The target was a CARDB domain-containing protein from Terriglobia.

Target sequence: MNRRRAALLLIAPFSSLAQQQRKQPGLLVEVVEARSERTQGKIVLDGVIRNVGTRSLSKLILLFDLLDADRKTISRRRGSIDQARFEPGDESEFHFFVADHARAVECSIHAEHAGGNEVDVLKPGPYPIN

Starting minibinder: MMSPILRQFVEVKAKKMGKIVKENPELLPLYLEFLRLFAKYASEEEPFSDEEEERIQAEFIEVFQKFMEENRREKKRRKLRSSSQ

Predicted complex (target, then binder):
Amino acid sequence: MNRRRAALLLIAPFSSLAQQQRKQPGLLVEVVEARSERTQGKIVLDGVIRNVGTRSLSKLILLFDLLDADRKTISRRRGSIDQARFEPGDESEFHFFVADHARAVECSIHAEHAGGNEVDVLKPGPYPIN
Amino acid sequence: MMSPILRQFVEVKAKKMGKIVKENPELLPLYLEFLRLFAKYASEEEPFSDEEEERIQAEFIEVFQKFMEENRREKKRRKLRSSSQ
Repeated sequence: MNRRRAALLLIAPFSSLAQQQRKQPGLLVEVVEARSERTQGKIVLDGVIRNVGTRSLSKLILLFDLLDADRKTISRRRGSIDQARFEPGDESEFHFFVADHARAVECSIHAEHAGGNEVDVLKPGPYPIN
Repeated sequence: MMSPILRQFVEVKAKKMGKIVKENPELLPLYLEFLRLFAKYASEEEPFSDEEEERIQAEFIEVFQKFMEENRREKKRRKLRSSSQ
């Protein structure tokens, strides 16, 4: 057995390490709670996000990927949290709506800092659109 | 005309800001900016498209975040004034 086949087998048990490699120390948030529902021609997104990193965030932007039944991104929508400044350990609610999309069945949550810097997200989903 | 979901979104934010302004009247100008924006869009008779409502929501979010940031700064200023006495 060559090392390439053994490395491929090891990739599956190291999926958490791959997530850690994409993690930027200090810029990390966690989705504590997320709800999504389809109502009155909109998709409503509500939840709680927490700064679990070590750095303050300002003007955090949430990126909601609407996913189809094959988990392919149909569109990406921009939202925000209630707090303008988001210190380590803080929790903030988010409440947001987007136009409905008939094929959307789930959403996933990503984030960026002002200026487009990526912020790693724990528990990004996908979350069902009920 | 604002959809029920956009109206509810704006009303929830306005109520939160109103409670804060009662305790922090220096934030009144930003609260009035939010309410003027609400009056502007609430006075429209024709329904907004979905794309328009997303843009309108973003306008409200921008003013709301200015308000919340100024509220944070004002709390900091009050603490500094208290500790320097």

All structures here were computed, and every verdict on binding is a prediction drawn from a modeled interface, not a measurement.

The first mutant, F9E with I61V, was a likely setback. Binder Phe9, on helix 1, had rested against target Phe97, whereas Glu9 formed a salt bridge with target Arg77. On helix 3, the shorter Val61 met target Ser80 instead of Phe96. The binder shifted and lost other contacts, so the new charge pair apparently did not make up for them. The starting design remained the parent sequence, the best so far.

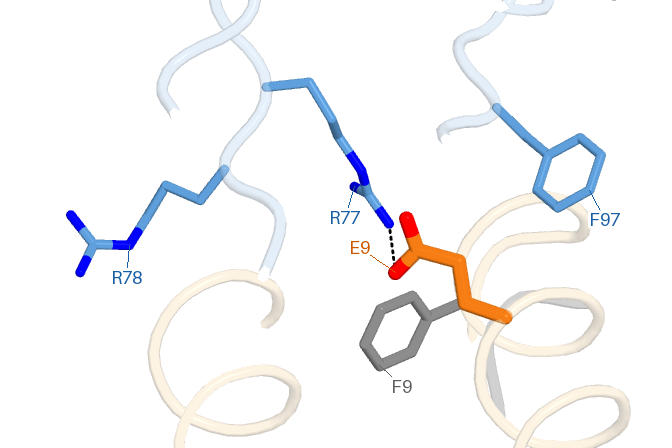
F9E near target Arg77, Arg78 and Phe97, with the old binder laid onto the new pose (old side chain gray, new orange, target blue). Throughout, dashed lines are the polar contacts of just the one model drawn; only those that persist from model to model count as bonds in the text.

Compared with the parent sequence, the binder carrying Q57L and E69M showed a large loss of predicted affinity. Binder Gln57, on helix 3, had lain against target Phe96 and Phe97 and hydrogen-bonded to the Phe97 backbone, a bond leucine's side chain cannot make. Glu69 had only grazed target Ala84 and Arg85. The mutant could not be placed reliably, but Gln57 seemed the likelier loss.

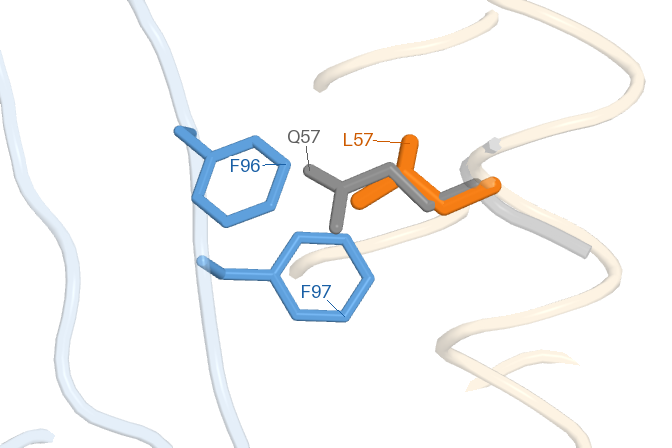
Q57L, overlaid on the parent's pose, beside target Phe96 and Phe97.

The predicted effect of D50W and Q57H on binding was strongly detrimental. Binder Asp50, on helix 3, had paired with target Lys42 and touched Ala99. Tryptophan removed that charge, while histidine, though polar, may not reproduce glutamine's reach and geometry. No dependable binding mode emerged to separate these possibilities.

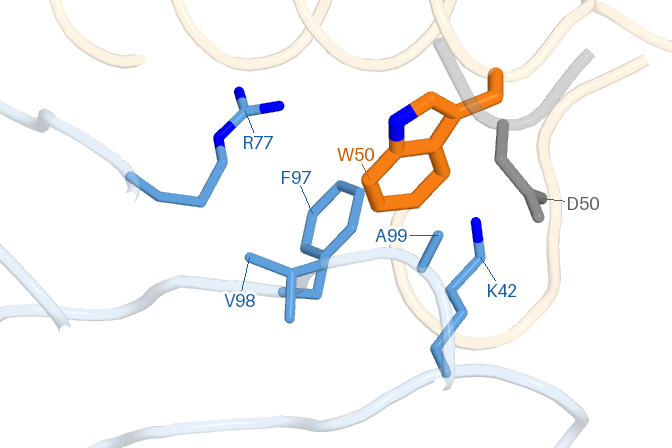
D50W with target Lys42, Arg77, Phe97, Val98 and Ala99.

I5V with R72Y was likely an improvement. On helix 1, Val5 kept isoleucine's contacts with target Lys42 and Phe97 but released Gln40 and Val44, and binder Pro4 now met Gln40. On helix 3, Arg72 had held its positive charge close to target Arg85. Tyr72 lay against the same residue without that repulsion, a plausible source of the gain, although the replacements were not tested separately. This mutant became the parent sequence.

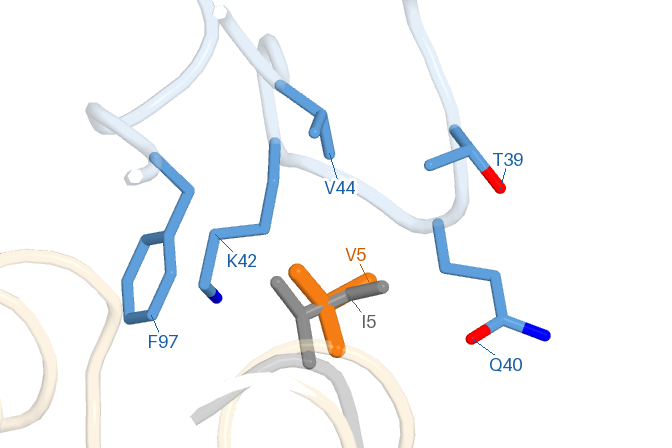
I5V among target Thr39, Gln40, Lys42, Val44 and Phe97.

Relative to this new parent, the binder with V5E and Q57S lost much of its predicted affinity and had no trustworthy pose. Glutamate put a charge where binder Val5 had touched target Lys42 and the nonpolar ring of Phe97. Serine was probably too short to preserve Gln57's backbone hydrogen bond and aromatic contacts.

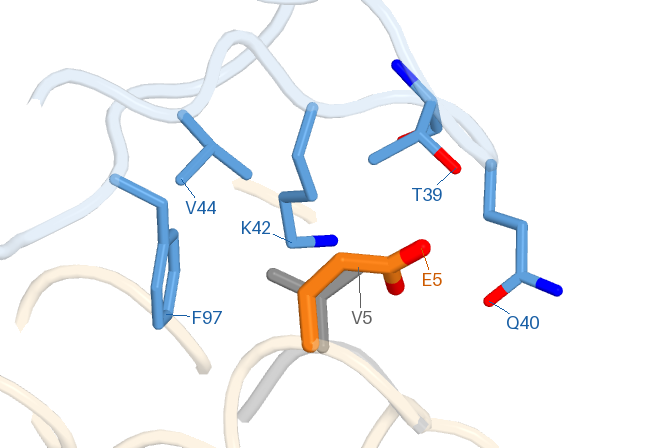
V5E, overlaid on the parent's pose, near target Thr39, Gln40, Lys42, Val44 and Phe97.

The modeled effect of E53K and E69Y was highly unfavorable. In the parent, these helix 3 glutamates formed salt bridges, Glu53 with target Lys42 and Glu69 with target Arg85. Reversing one charge and removing the other would forfeit both, which may explain why no convincing complex was found.

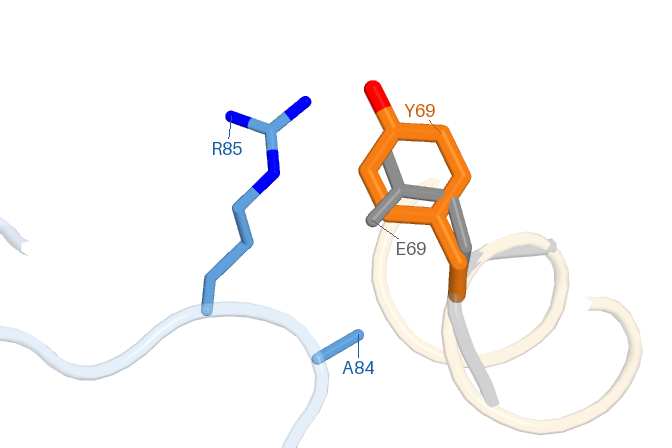
E69Y, overlaid on the parent's pose, beside target Ala84 and Arg85.

V12I with Q65L was a likely step forward. Binder Val12, on helix 1, had no consistent contact, but the slightly larger Ile12 reached target His95, and binder Lys13 gained a hydrogen bond to the His95 backbone. On helix 3, Leu65 gave up glutamine's hydrogen bond to the target Ile81 backbone and merely brushed that loop. The closer fit around His95 may have outweighed this loss. Both replacements entered the parent sequence.

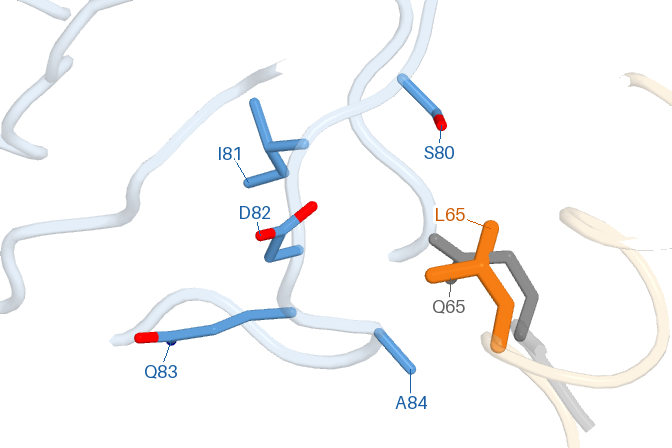
Q65L beside the target loop from Ser80 to Ala84.

Against that parent, the binder carrying F9V and D50E showed a gain in predicted affinity. Binder Phe9 had spanned target His95, Phe96 and Phe97, while Val9 touched only Phe96. Glu50 lost aspartate's salt bridge to target Lys42 and just skimmed Gly41. Binder Val5 picked up target Val44, but Glu54 lost target Arg77 and Val98. These contacts did not readily explain the gain. Both replacements were carried forward.

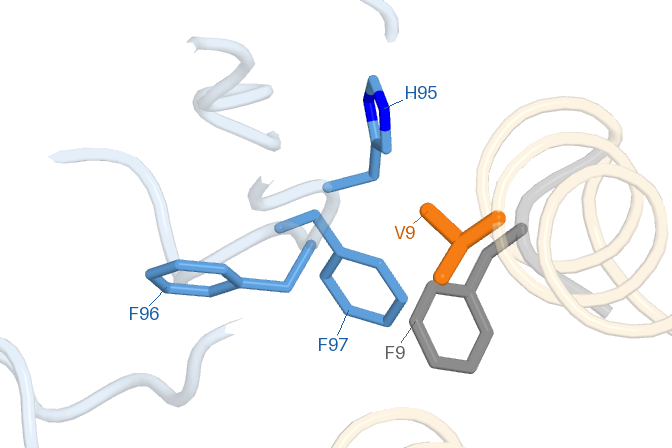
F9V with target His95, Phe96 and Phe97.

The effect of I61L and Y72R on computed binding was severely detrimental. Binder Leu61 settled against target Ser80, which isoleucine had only grazed. Tyr72 had contacted target Arg85 and hydrogen-bonded to Glu87. Arg72 lost Glu87 and again set positive charge beside Arg85, whose salt bridge with binder Glu69 disappeared. Repulsion was a reasonable explanation.

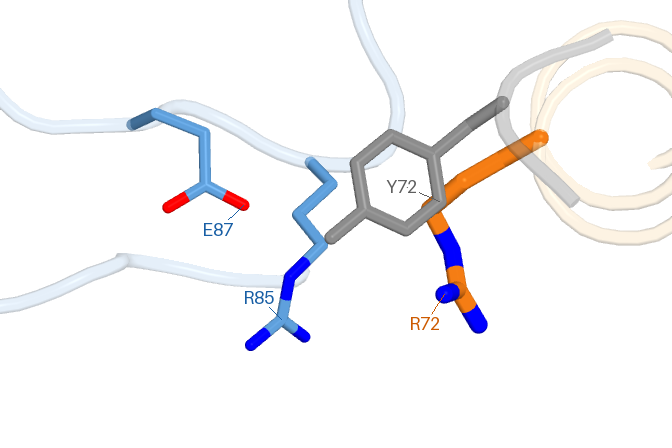
Y72R beside target Arg85 and Glu87.

S3N with F64S was likely a step back. Binder position 3, in the N-terminal loop, was marginal with either side chain. On helix 3, however, Phe64 had leaned against target Asp82, and the small Ser64 held no lasting contact. Losing the ring's coverage probably mattered more, though binder Val5 also slipped off target Val44.

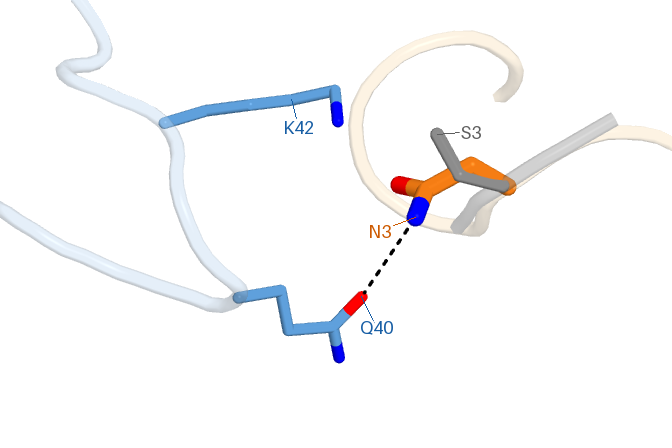
S3N near target Gln40 and Lys42.

Compared with the parent sequence, the K13Y and K16R mutant showed a steep drop in predicted affinity, and its position on the target was uncertain. Both helix 1 lysines had formed salt bridges with target Asp82, and Lys16 also with Glu93. Tyrosine removed a positive charge from this acidic patch, while arginine kept one in a different shape.

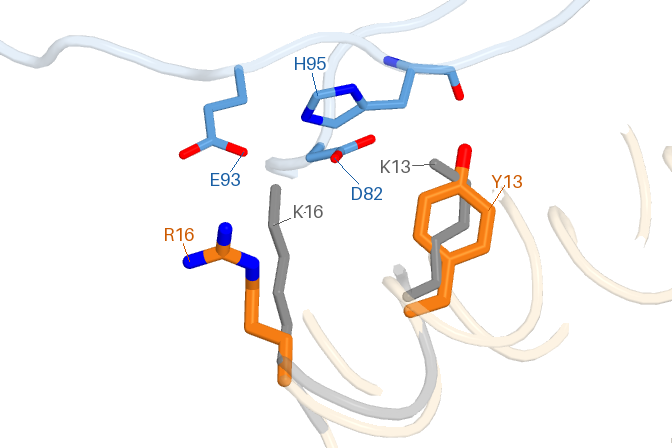
K13Y and K16R, overlaid on the parent's pose, near target Asp82, Glu93 and His95.

The predicted effect of E54S and F64Y was strongly unfavorable. Binder Glu54, on helix 3, had hydrogen-bonded to the target Ala99 backbone, and the shorter Ser54 had no stable contact. Tyr64 still lay against target Asp82. The missing hydrogen bond was the visible cost, although a penalty from tyrosine's added hydroxyl could not be excluded.

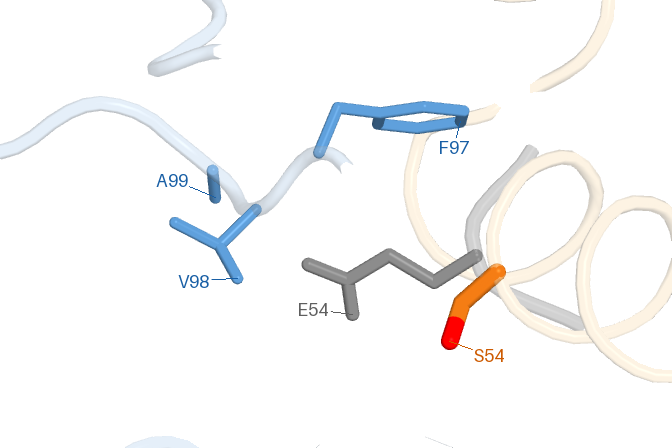
E54S near target Phe97, Val98 and Ala99.

E50M with E53I was likely a major setback, yielding no credible complex. Binder Glu50 had been peripheral, but Glu53 touched target Phe97 and supplied the remaining salt bridge to Lys42. Two nonpolar side chains would leave that lysine without an acidic partner.

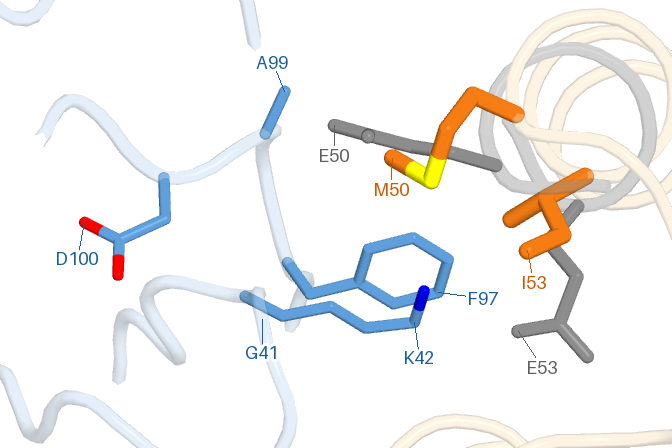
E50M and E53I, overlaid on the parent's pose, with target Gly41, Lys42, Phe97, Ala99 and Asp100.

Relative to the parent, the binder with K13R and Y72E showed a loss of predicted affinity. Binder Arg13 kept lysine's bonds to target Asp82 and the His95 backbone. Glu72 hydrogen-bonded to the target Arg85 backbone but formed no salt bridge, and the contact with Glu87 and the binder's Glu69 bridge to Arg85 both vanished. Opposite charge alone did not appear to substitute for tyrosine.

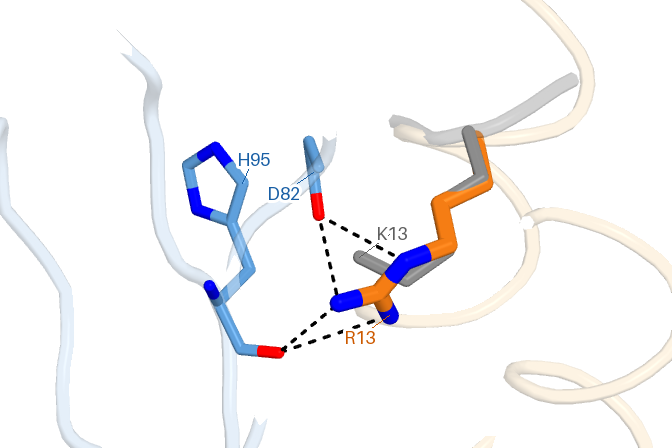
K13R with target Asp82 and His95.

The modeled effect of Q57F and Y72E was very detrimental, leaving no reliable pose. Y72E had been compatible with a defined complex in the previous mutant, so suspicion fell on binder Phe57. A ring might seem suited to target Phe96 and Phe97, but it could not supply glutamine's backbone hydrogen bond.

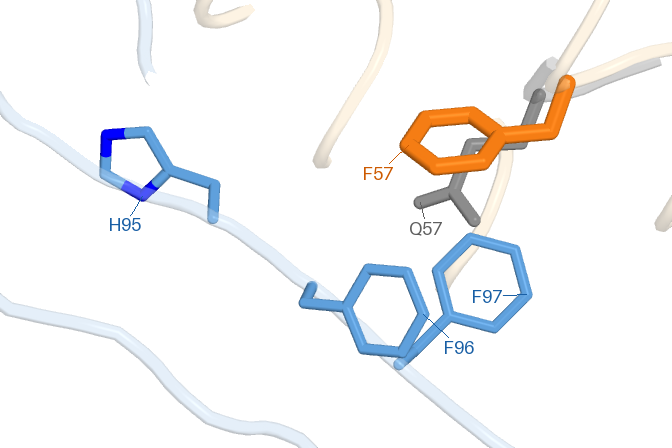
Q57F beside target His95, Phe96 and Phe97.

L6F with E50M was a likely setback. On helix 1, Phe6 touched target Phe97 as leucine had, but binder Val5 lost that contact, perhaps through crowding. Met50 gained contacts with target Lys42, Phe97 and Ala99, without a net benefit for the pair. Because this complex held together, E53I looked the likelier cause of the earlier large loss with E50M.

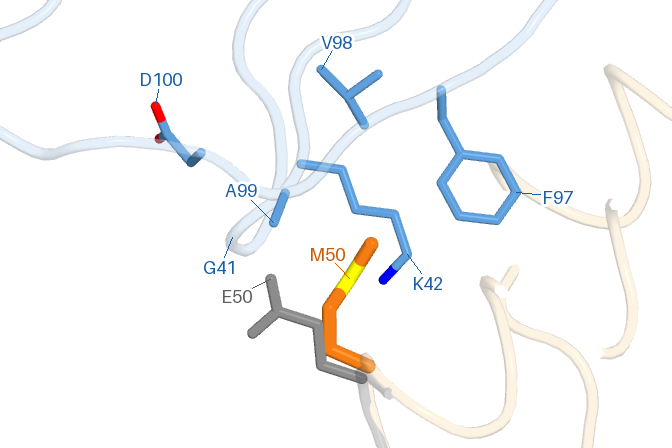
E50M among target Gly41, Lys42 and Phe97 through Asp100.

Compared with the parent sequence, the binder carrying K16R and Y72R showed a large loss of predicted affinity. Binder Arg16 kept the salt bridge to target Asp82 but not to Glu93, and Arg72 again crowded target Arg85 with like charge. Binder Glu69 lost its bridge to Arg85, and Glu54 its hydrogen bond to target Ala99.

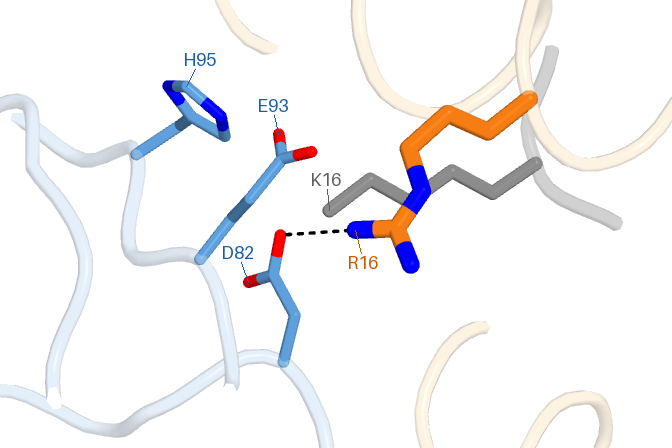
K16R with target Asp82, Glu93 and His95.

The best design overall carried I5V, F9V, V12I, D50E, Q65L and R72Y. It was predicted to bind far better than the start, with a confidently modeled interface.

Final sequence: MMSPVLRQVVEIKAKKMGKIVKENPELLPLYLEFLRLFAKYASEEEPFSEEEEERIQAEFIEVFLKFMEENYREKKRRKLRSSSQ

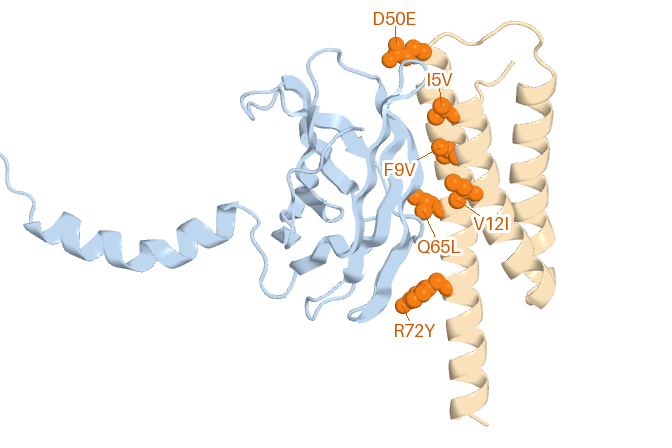
The final complex, with the target pale blue, the binder pale orange and side chains that differ from the start as orange spheres.

Since replacements always came in pairs, individual preferences remained inferences. The predictions favored covering the target's His95 to Phe97 strand with aliphatic side chains from helix 1: Val5, Leu6, Val9 and Ile12. From helix 3, they favored Gln57 and Glu54, which hydrogen-bonded to the backbone of target Phe97 and Ala99. Every mutant that replaced either fared much worse.

Around this core, the predictions favored complementary charges: binder Lys13 and Lys16 at the target's acidic Asp82 and Glu93 patch, Glu53 facing target Lys42, and Glu69 facing target Arg85. They also favored rings at binder positions 64 and 72, phenylalanine against target Asp82 and tyrosine across Arg85 and Glu87. They argued against positive charge at position 72, acids at positions 5 and 9, and trading the key polar side chains for nonpolar bulk.